The target, 50S ribosomal protein L30 from Gemmatimonadota: MAKKKAPEPQKIAIKQIRSGIGRPTKHRRTLEALGIKRHQQTVIHNDTPAIRGMINQISHLVEVSEVEE

The starting binder, a nanobody (VHH): QVQLQESGGGLVQPGGSLRLSCAASGGTSDGAIMSWVRQAPGEGREWVSSIMVRSGWQFYADSVKGRFTIARDNVKNTLYLLMDSLKSDDTAVYYCAKEEIISPMFPSIHWGQGTQVTVSS

Backbone model:
């Protein structure tokens, strides 16, 4: 197995596409933990099981896309 | 450099309890999410729980909610996973992870070596 040139970290963009207003507190806290502060804001994260799991809990509020480059 | 070392795994009967620990060293960032992720034999990695370091807000996968508790000791810089009502489906290697979330910079991710939890059935 090659020991060098580890794969670059996969990145995802997460955009809030629906308001968090009126949602359970845990959903709003999830948005804040991901660094999303307002409607239509996009943030960048590593594509990890933890980030994916958190996104899944608010999947109706956000859109996920690949980060090109 | 952040270093993470898990411990506390072992063999337990169904319905039993365990406490996992993740000692963190070398890291300095307060803007982090710490998480537990597990991998069962022949399966992909599955998120278990996360805690936002600064606020202490806790997040759980539906599969463990009500049975597991994530906690962090800021003085010892140690992350815990308290597991109650364990089931055979909880058998896995449990990994600790730390991600620093800095939007203008590349976020970093660090993983521990894993600790085996086996729930006999």
């Amino acid at each position: 197995m090659a020991k060098k040139k580890a794969p670059e970290p996969q990145k995802i963009a997460i955009k809030q596409i629906r308001s968090g207003i009126g949602r359970p507190t845990k959903h709003r806290r999830t948005l804040e933990a991901l660094g999303i502060k307002r409607h239509q804001q996009t943030v960048i994260h590593n594509d990890t099981p933890a980030i994916r799991g958190m996104i899944n809990q608010i999947s109706h509020l956000v859109e996920v896309s690949e980060v090109e480059e | 450099q952040v270093q993470l070392q898990e411990s506390g795994g072992g063999l337990v009967q169904p319905g039993g309890s365990l406490r996992l620990s993740c000692a963190a060293s070398g890291g300095t960032s307060d803007g982090a999410i710490m998480s537990w992720v597990r991998q069962a034999p022949g399966e992909g990695r599955e998120w278990v729980s996360s805690i936002m370091v600064r606020s202490g807000w806790q997040f759980y996968a539906d599969s463990v909610k009500g049975r597991f508790t994530i906690a962090r000791d800021n003085v010892k810089n140690t992350l815990y996973l308290l597991m109650d009502s364990l089931k055979s489906d909880d058998t896995a290697v449990y990994y600790c992870a730390k991600e620093e979330i800095i939007s203008p910079m590349f976020p970093s991710i660090h993983w521990g070596q894993g600790t085996q939890v086996t729930v006999s059935s």

The site consisted of a helical face, including target residues Arg29, Ala33, Pro49 and Met54, and a neighbouring strand bearing His45 and Asn46. The binder's CDR2 and framework covered the helices, while CDR3 met the strand. Residues are numbered sequentially along each chain, not by an antibody scheme. All structures and binding effects described here were computed, and none was measured.

## Ser108Ile

The CDR3 change Ser108Ile was predicted to strengthen binding, and the mutant became the running best. Serine and isoleucine both merely grazed the target's Asn46, so the contacts did not explain the gain.

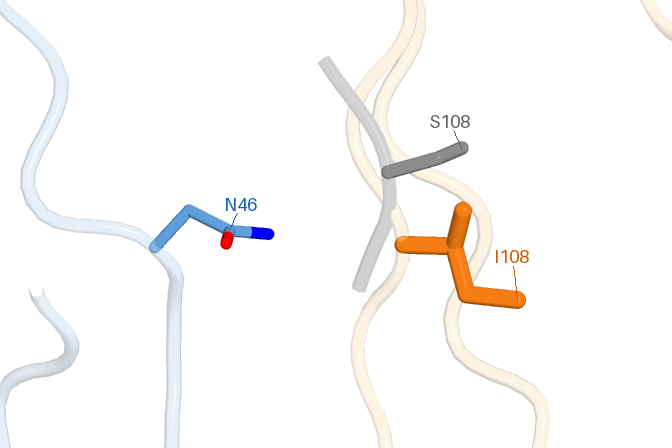
Ser108Ile beside target Asn46, with the old side chain gray, the new one orange and the target blue. Here and below, any dashes link polar atoms that lie close in one sampled model; a bond that most other predictions lack is treated as absent in the text.

## Glu99Asp

Glu99Asp, also in CDR3, was predicted to weaken binding greatly. Glutamate had hydrogen-bonded to the target's His45 and Asn46, including the Asn46 backbone, and rested against His45 and Ile51. The mutant could not be placed reliably. Aspartate, one methylene shorter, may have lacked the reach needed in this version of the binder.

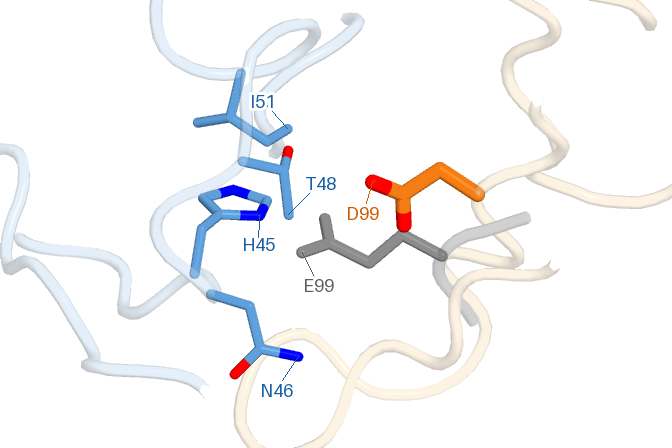
Glu99Asp with target His45, Asn46, Thr48 and Ile51.

## Pro107Asp

With Pro107Asp in CDR3, the nanobody was predicted to bind far more weakly. Proline had lain against target Lys11, Ile44 and His45 while its backbone hydrogen-bonded to Asn46. Aspartate exchanged all this for a hydrogen bond to His45, probably a poor return for drawing a charged group out of water.

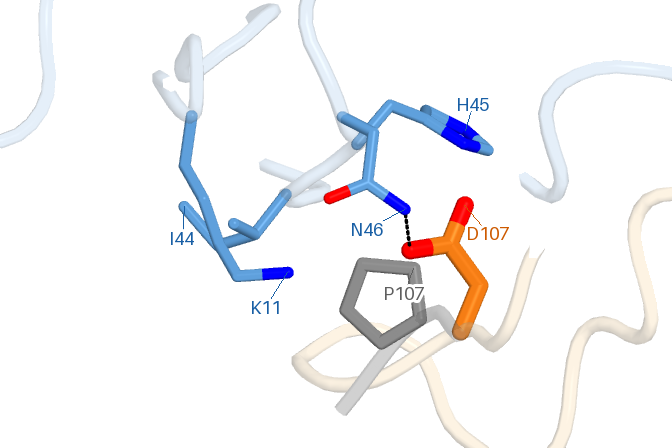
Pro107Asp with target Lys11, Ile44, His45 and Asn46.

## Trp57Asp

The CDR2 mutant Trp57Asp was predicted to bind more weakly. Aspartate kept tryptophan's contact with target Arg29 and added a salt bridge to it, but the binder's Met52 lost touch with target Glu32. An ion pair competing with water may have been worth less than a broad aromatic surface against the arginine.

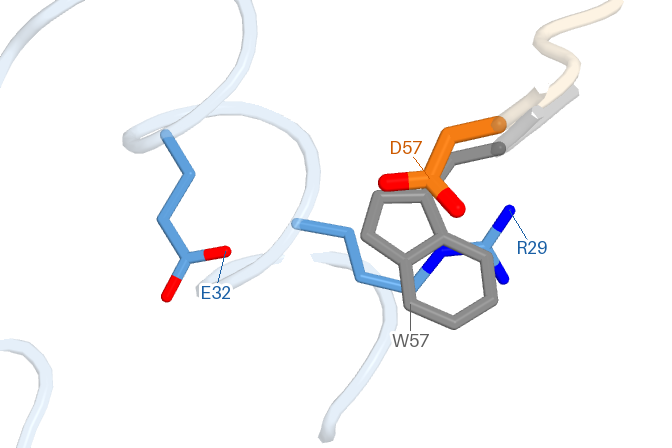
Trp57Asp with target Arg29 and Glu32.

## Ser50Asp

Ser50Asp, in CDR2, was predicted to weaken binding sharply. Serine had only brushed the target's Ala50 and Met54, and no dependable arrangement emerged for the mutant. These nonpolar neighbours probably offered little room for a larger group and no partner for its charge.

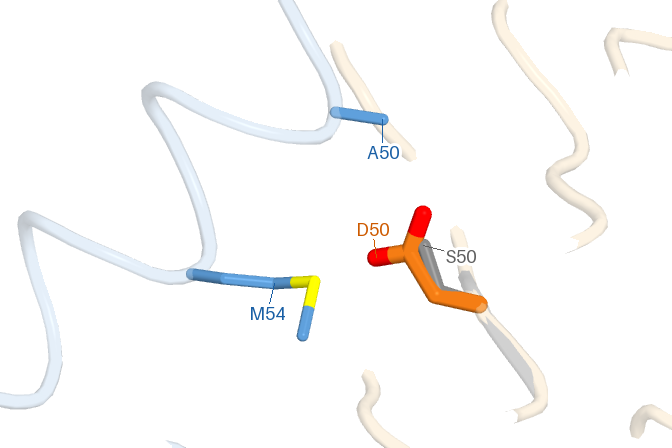
Ser50Asp laid onto the earlier design's pose, with target Ala50 and Met54.

## Ile109Asn

Weaker binding was predicted for Ile109Asn in CDR3. Both side chains lay against target Asn46 and Thr48. In the framework, Val37 gained contact with target Ala50, and Trp111 replaced Trp47 against target Pro49. The cost may have come from this shift or from the loss of isoleucine's hydrophobic surface.

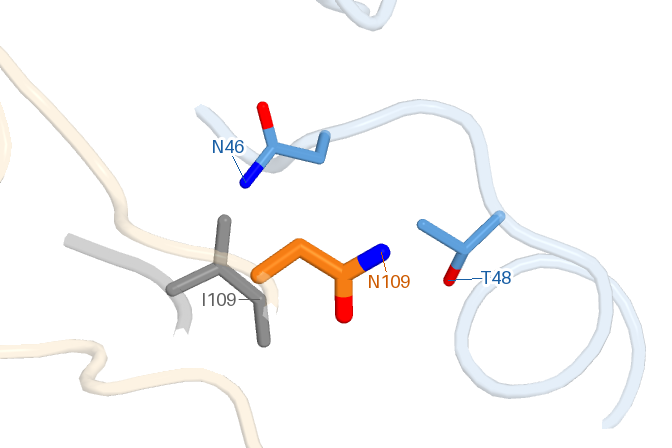
Ile109Asn with target Asn46 and Thr48.

## Pro107Gln

The Pro107Gln mutant was predicted to bind much more weakly. Its placement was too uncertain to show what became of proline's contacts along the target strand. A long, flexible amide may have fitted poorly where the compact ring had sat.

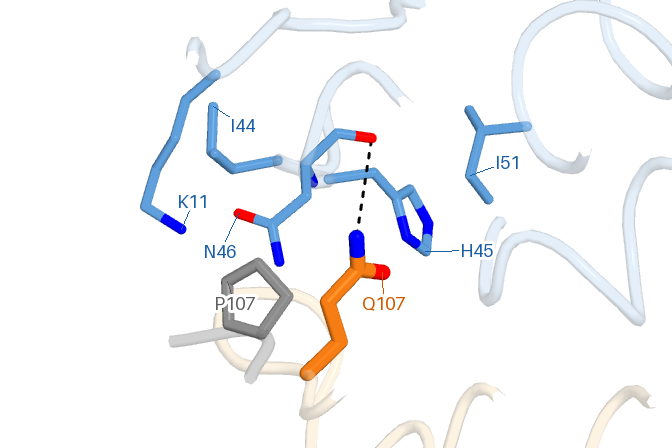
Pro107Gln with target Lys11, Ile44, His45, Asn46 and Ile51.

## Pro107Ile

Pro107Ile was predicted to weaken binding severely, and it too gave no trustworthy model of the complex. Hydrophobicity alone apparently could not reproduce proline's fit against target Lys11, Ile44 and His45, perhaps because the branched side chain was too bulky.

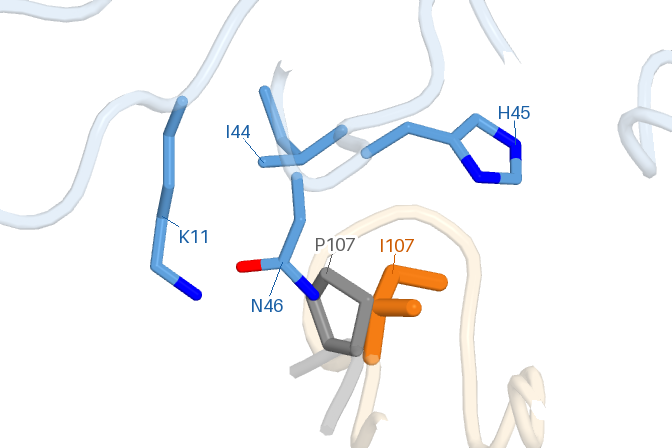
Pro107Ile with target Lys11, Ile44, His45 and Asn46.

## Phe59Ser

For Phe59Ser in CDR2, the prediction was far weaker binding. The phenyl ring had spanned target Arg29, Thr30, Ala33 and Met54 on the helical face. The mutant had no well-defined position on the target, and a small polar side chain presumably could not cover that patch.

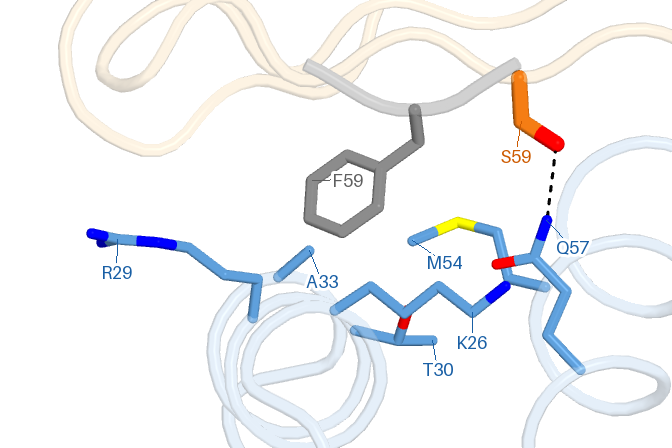
Phe59Ser with target Lys26, Arg29, Thr30, Ala33, Met54 and Gln57.

## Phe59Met

Phe59Met was predicted to weaken binding greatly. Methionine touched target Met54 and Gln57 but gave up Arg29, Thr30 and Ala33. Although the binder's Trp57 picked up target Lys26, its Trp47 lost target Met54 and Gln57, and its Tyr60 lost a backbone hydrogen bond to Gln57. The flat, rigid ring thus seemed to support its neighbours' contacts as well as its own.

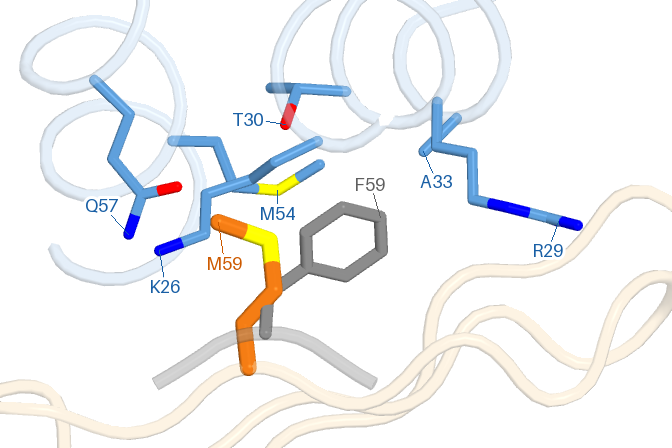
Phe59Met with target Lys26, Arg29, Thr30, Ala33, Met54 and Gln57.

## Pro107Ser

The Pro107Ser mutant was predicted to bind more tightly, and the change joined Ser108Ile in the running best. Serine gave up proline's packing but kept the backbone hydrogen bond to target Asn46, adding another from its backbone to Lys11 and one from its side chain to Asn46. A small, uncharged residue probably let the loop stay close to the target strand, with the hydroxyl well suited to the asparagine's amide.

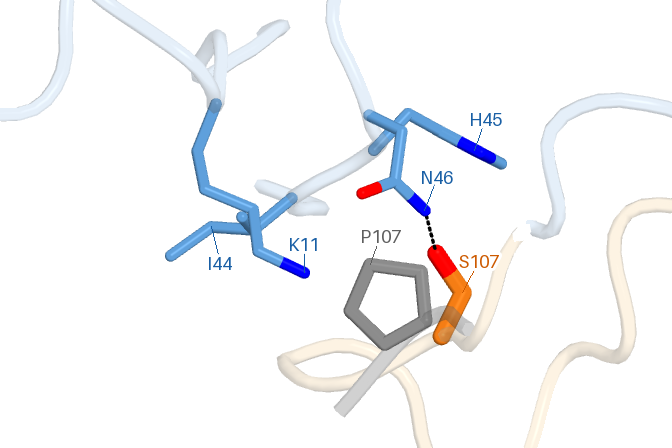
Pro107Ser with target Lys11, Ile44, His45 and Asn46.

## Met52Tyr

Met52Tyr, in CDR2, was predicted to strengthen binding and was carried forward. Tyrosine lay against target Glu32 and Ala33, as methionine had, and the binder's Ile33 gained contact with target Met54. The stiffer, broader side chain may have seated the binder better on the helices.

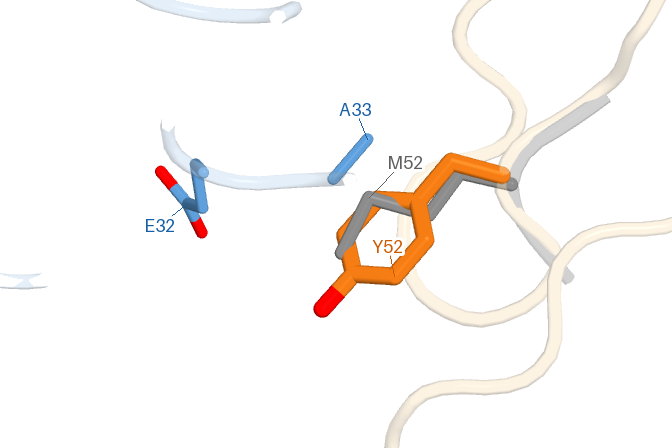
Met52Tyr with target Glu32 and Ala33.

## Ser107Glu

With Ser107Glu, the nanobody was predicted to bind far more weakly than the running best. Glutamate touched target Ile44 and His45 but made none of serine's hydrogen bonds to Lys11 and Asn46, and the binder's Met105 parted from target Ile44. Like the aspartate, glutamine and isoleucine mutants, it suggested that this position needed a compact, neutral residue.

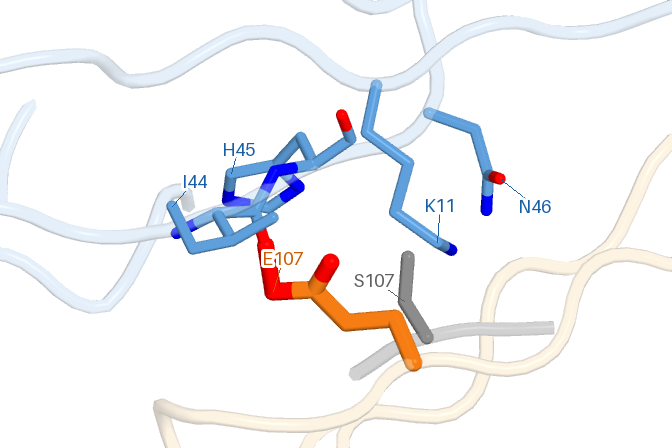
Ser107Glu with target Lys11, Ile44, His45 and Asn46.

## Ser50Asn

Much weaker binding was predicted for Ser50Asn. Where serine had scarcely met the target, asparagine hydrogen-bonded to the Ala50 backbone and pressed against Met54, while the binder's Trp47 lost its own contact with that methionine. Since both aspartate and its neutral counterpart fared badly, crowding seemed a likelier cause than charge alone.

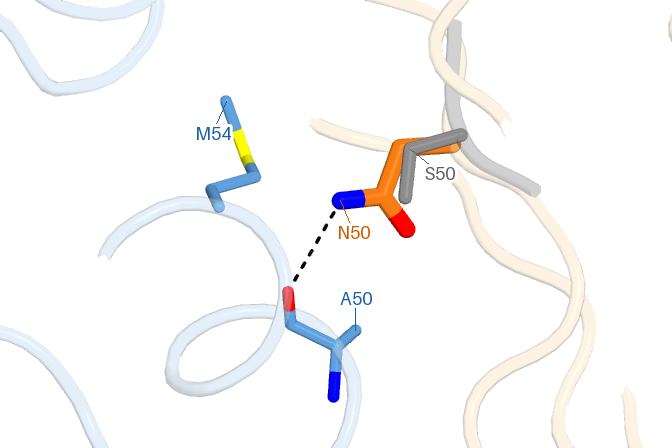
Ser50Asn with target Ala50 and Met54.

## Glu99Asp in a different background

Glu99Asp, made in the running best that now carried Met52Tyr/Pro107Ser/Ser108Ile, was predicted to leave binding about the same and was not kept. Of glutamate's contacts, aspartate retained only the hydrogen bond to target His45, while the binder's Ile33 gained target Leu34. The bonds from Ser107 to target Asn46 may have made glutamate's reach less important, but binder position 52 had also changed since the earlier test, so neither change could be credited alone.

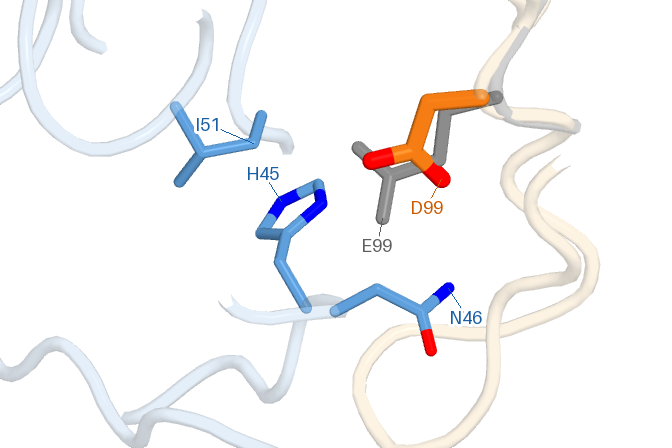
Glu99Asp with target His45, Asn46 and Ile51.

## Tyr52Phe

Tyr52Phe made little difference to predicted binding, and tyrosine stayed. Phenylalanine met the same target residues, Glu32 and Ala33, suggesting that the aromatic ring mattered more than the hydroxyl.

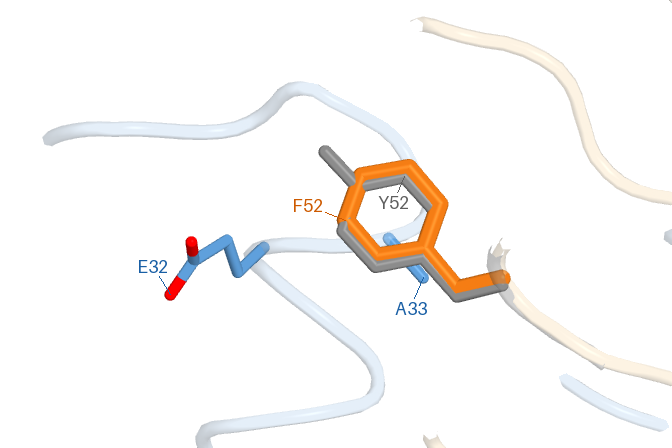
Tyr52Phe with target Glu32 and Ala33.

## Ile33Leu

The CDR1 mutant Ile33Leu was predicted to bind about as tightly as the running best and did not replace it. Leucine preserved the contact with target Met54, although the binder's Glu99 no longer touched target Ile51. Either aliphatic shape appeared adequate here.

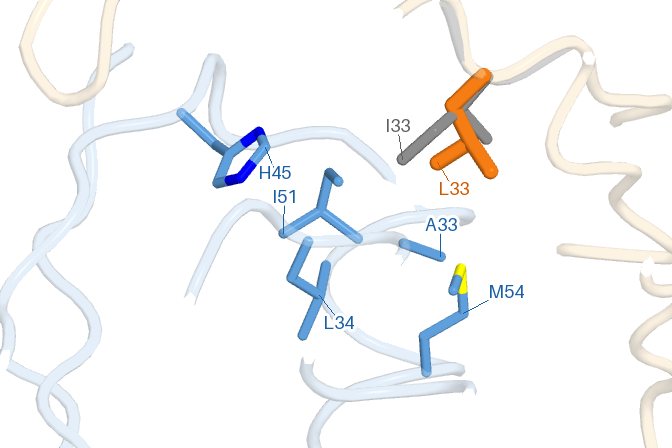
Ile33Leu with target Ala33, Leu34, His45, Ile51 and Met54.

## Glu99Leu

Glu99Leu was predicted to weaken binding sharply. Leucine still lay against target His45 and Ile51 but could not form glutamate's hydrogen bonds. The binder's Ser107 also lost its backbone bonds to target Lys11 and Asn46, and its Trp47 left target Pro49. New contacts, from binder Ile33 to target Ala33 and Leu34 and from binder Val37 to target Ala50, did not compensate. Because aspartate had been tolerated in the same background, hydrogen bonding seemed the more important role of this position.

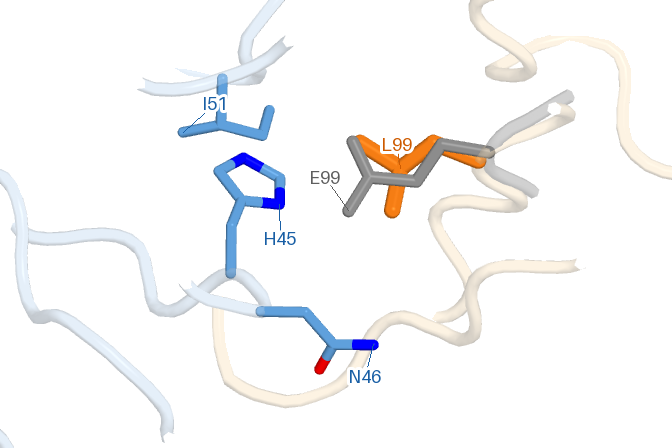
Glu99Leu with target His45, Asn46 and Ile51.

## The resulting design

The best design overall carried Met52Tyr/Pro107Ser/Ser108Ile. It was predicted to bind far more tightly than the start, with moderate confidence in the modelled interface.

Its sequence: QVQLQESGGGLVQPGGSLRLSCAASGGTSDGAIMSWVRQAPGEGREWVSSIYVRSGWQFYADSVKGRFTIARDNVKNTLYLLMDSLKSDDTAVYYCAKEEIISPMFSIIHWGQGTQVTVSS

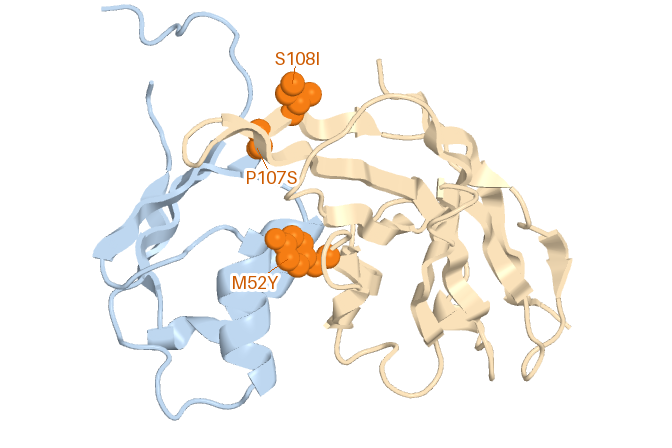
The whole final complex, with the target pale blue, the binder pale orange and the side chains that differ from the start as orange spheres.

## What the predictions favored

Against the target's helices, the predictions favored aromatic side chains: Phe59 across target Arg29, Thr30, Ala33 and Met54, Trp57 against target Arg29, and tyrosine or phenylalanine at position 52 over target Glu32 and Ala33. Isoleucine or leucine served at binder position 33. The framework's Trp47, never varied, covered the target helix from Pro49 to Gln57.

Along the target's strand, they favored hydrogen bonds, from serine at binder position 107 and a carboxylate at 99, where glutamate was more dependable than aspartate. Isoleucine was preferred at binder positions 108 and 109, each over the one alternative tested.

The changes to avoid were enlarging the binder's Ser50, placing bulk or charge at 107, removing the rings at 57 and 59, and making 99 nonpolar. An added hydrogen bond or salt bridge did not improve predicted binding when it came at the expense of a neighbour's packing.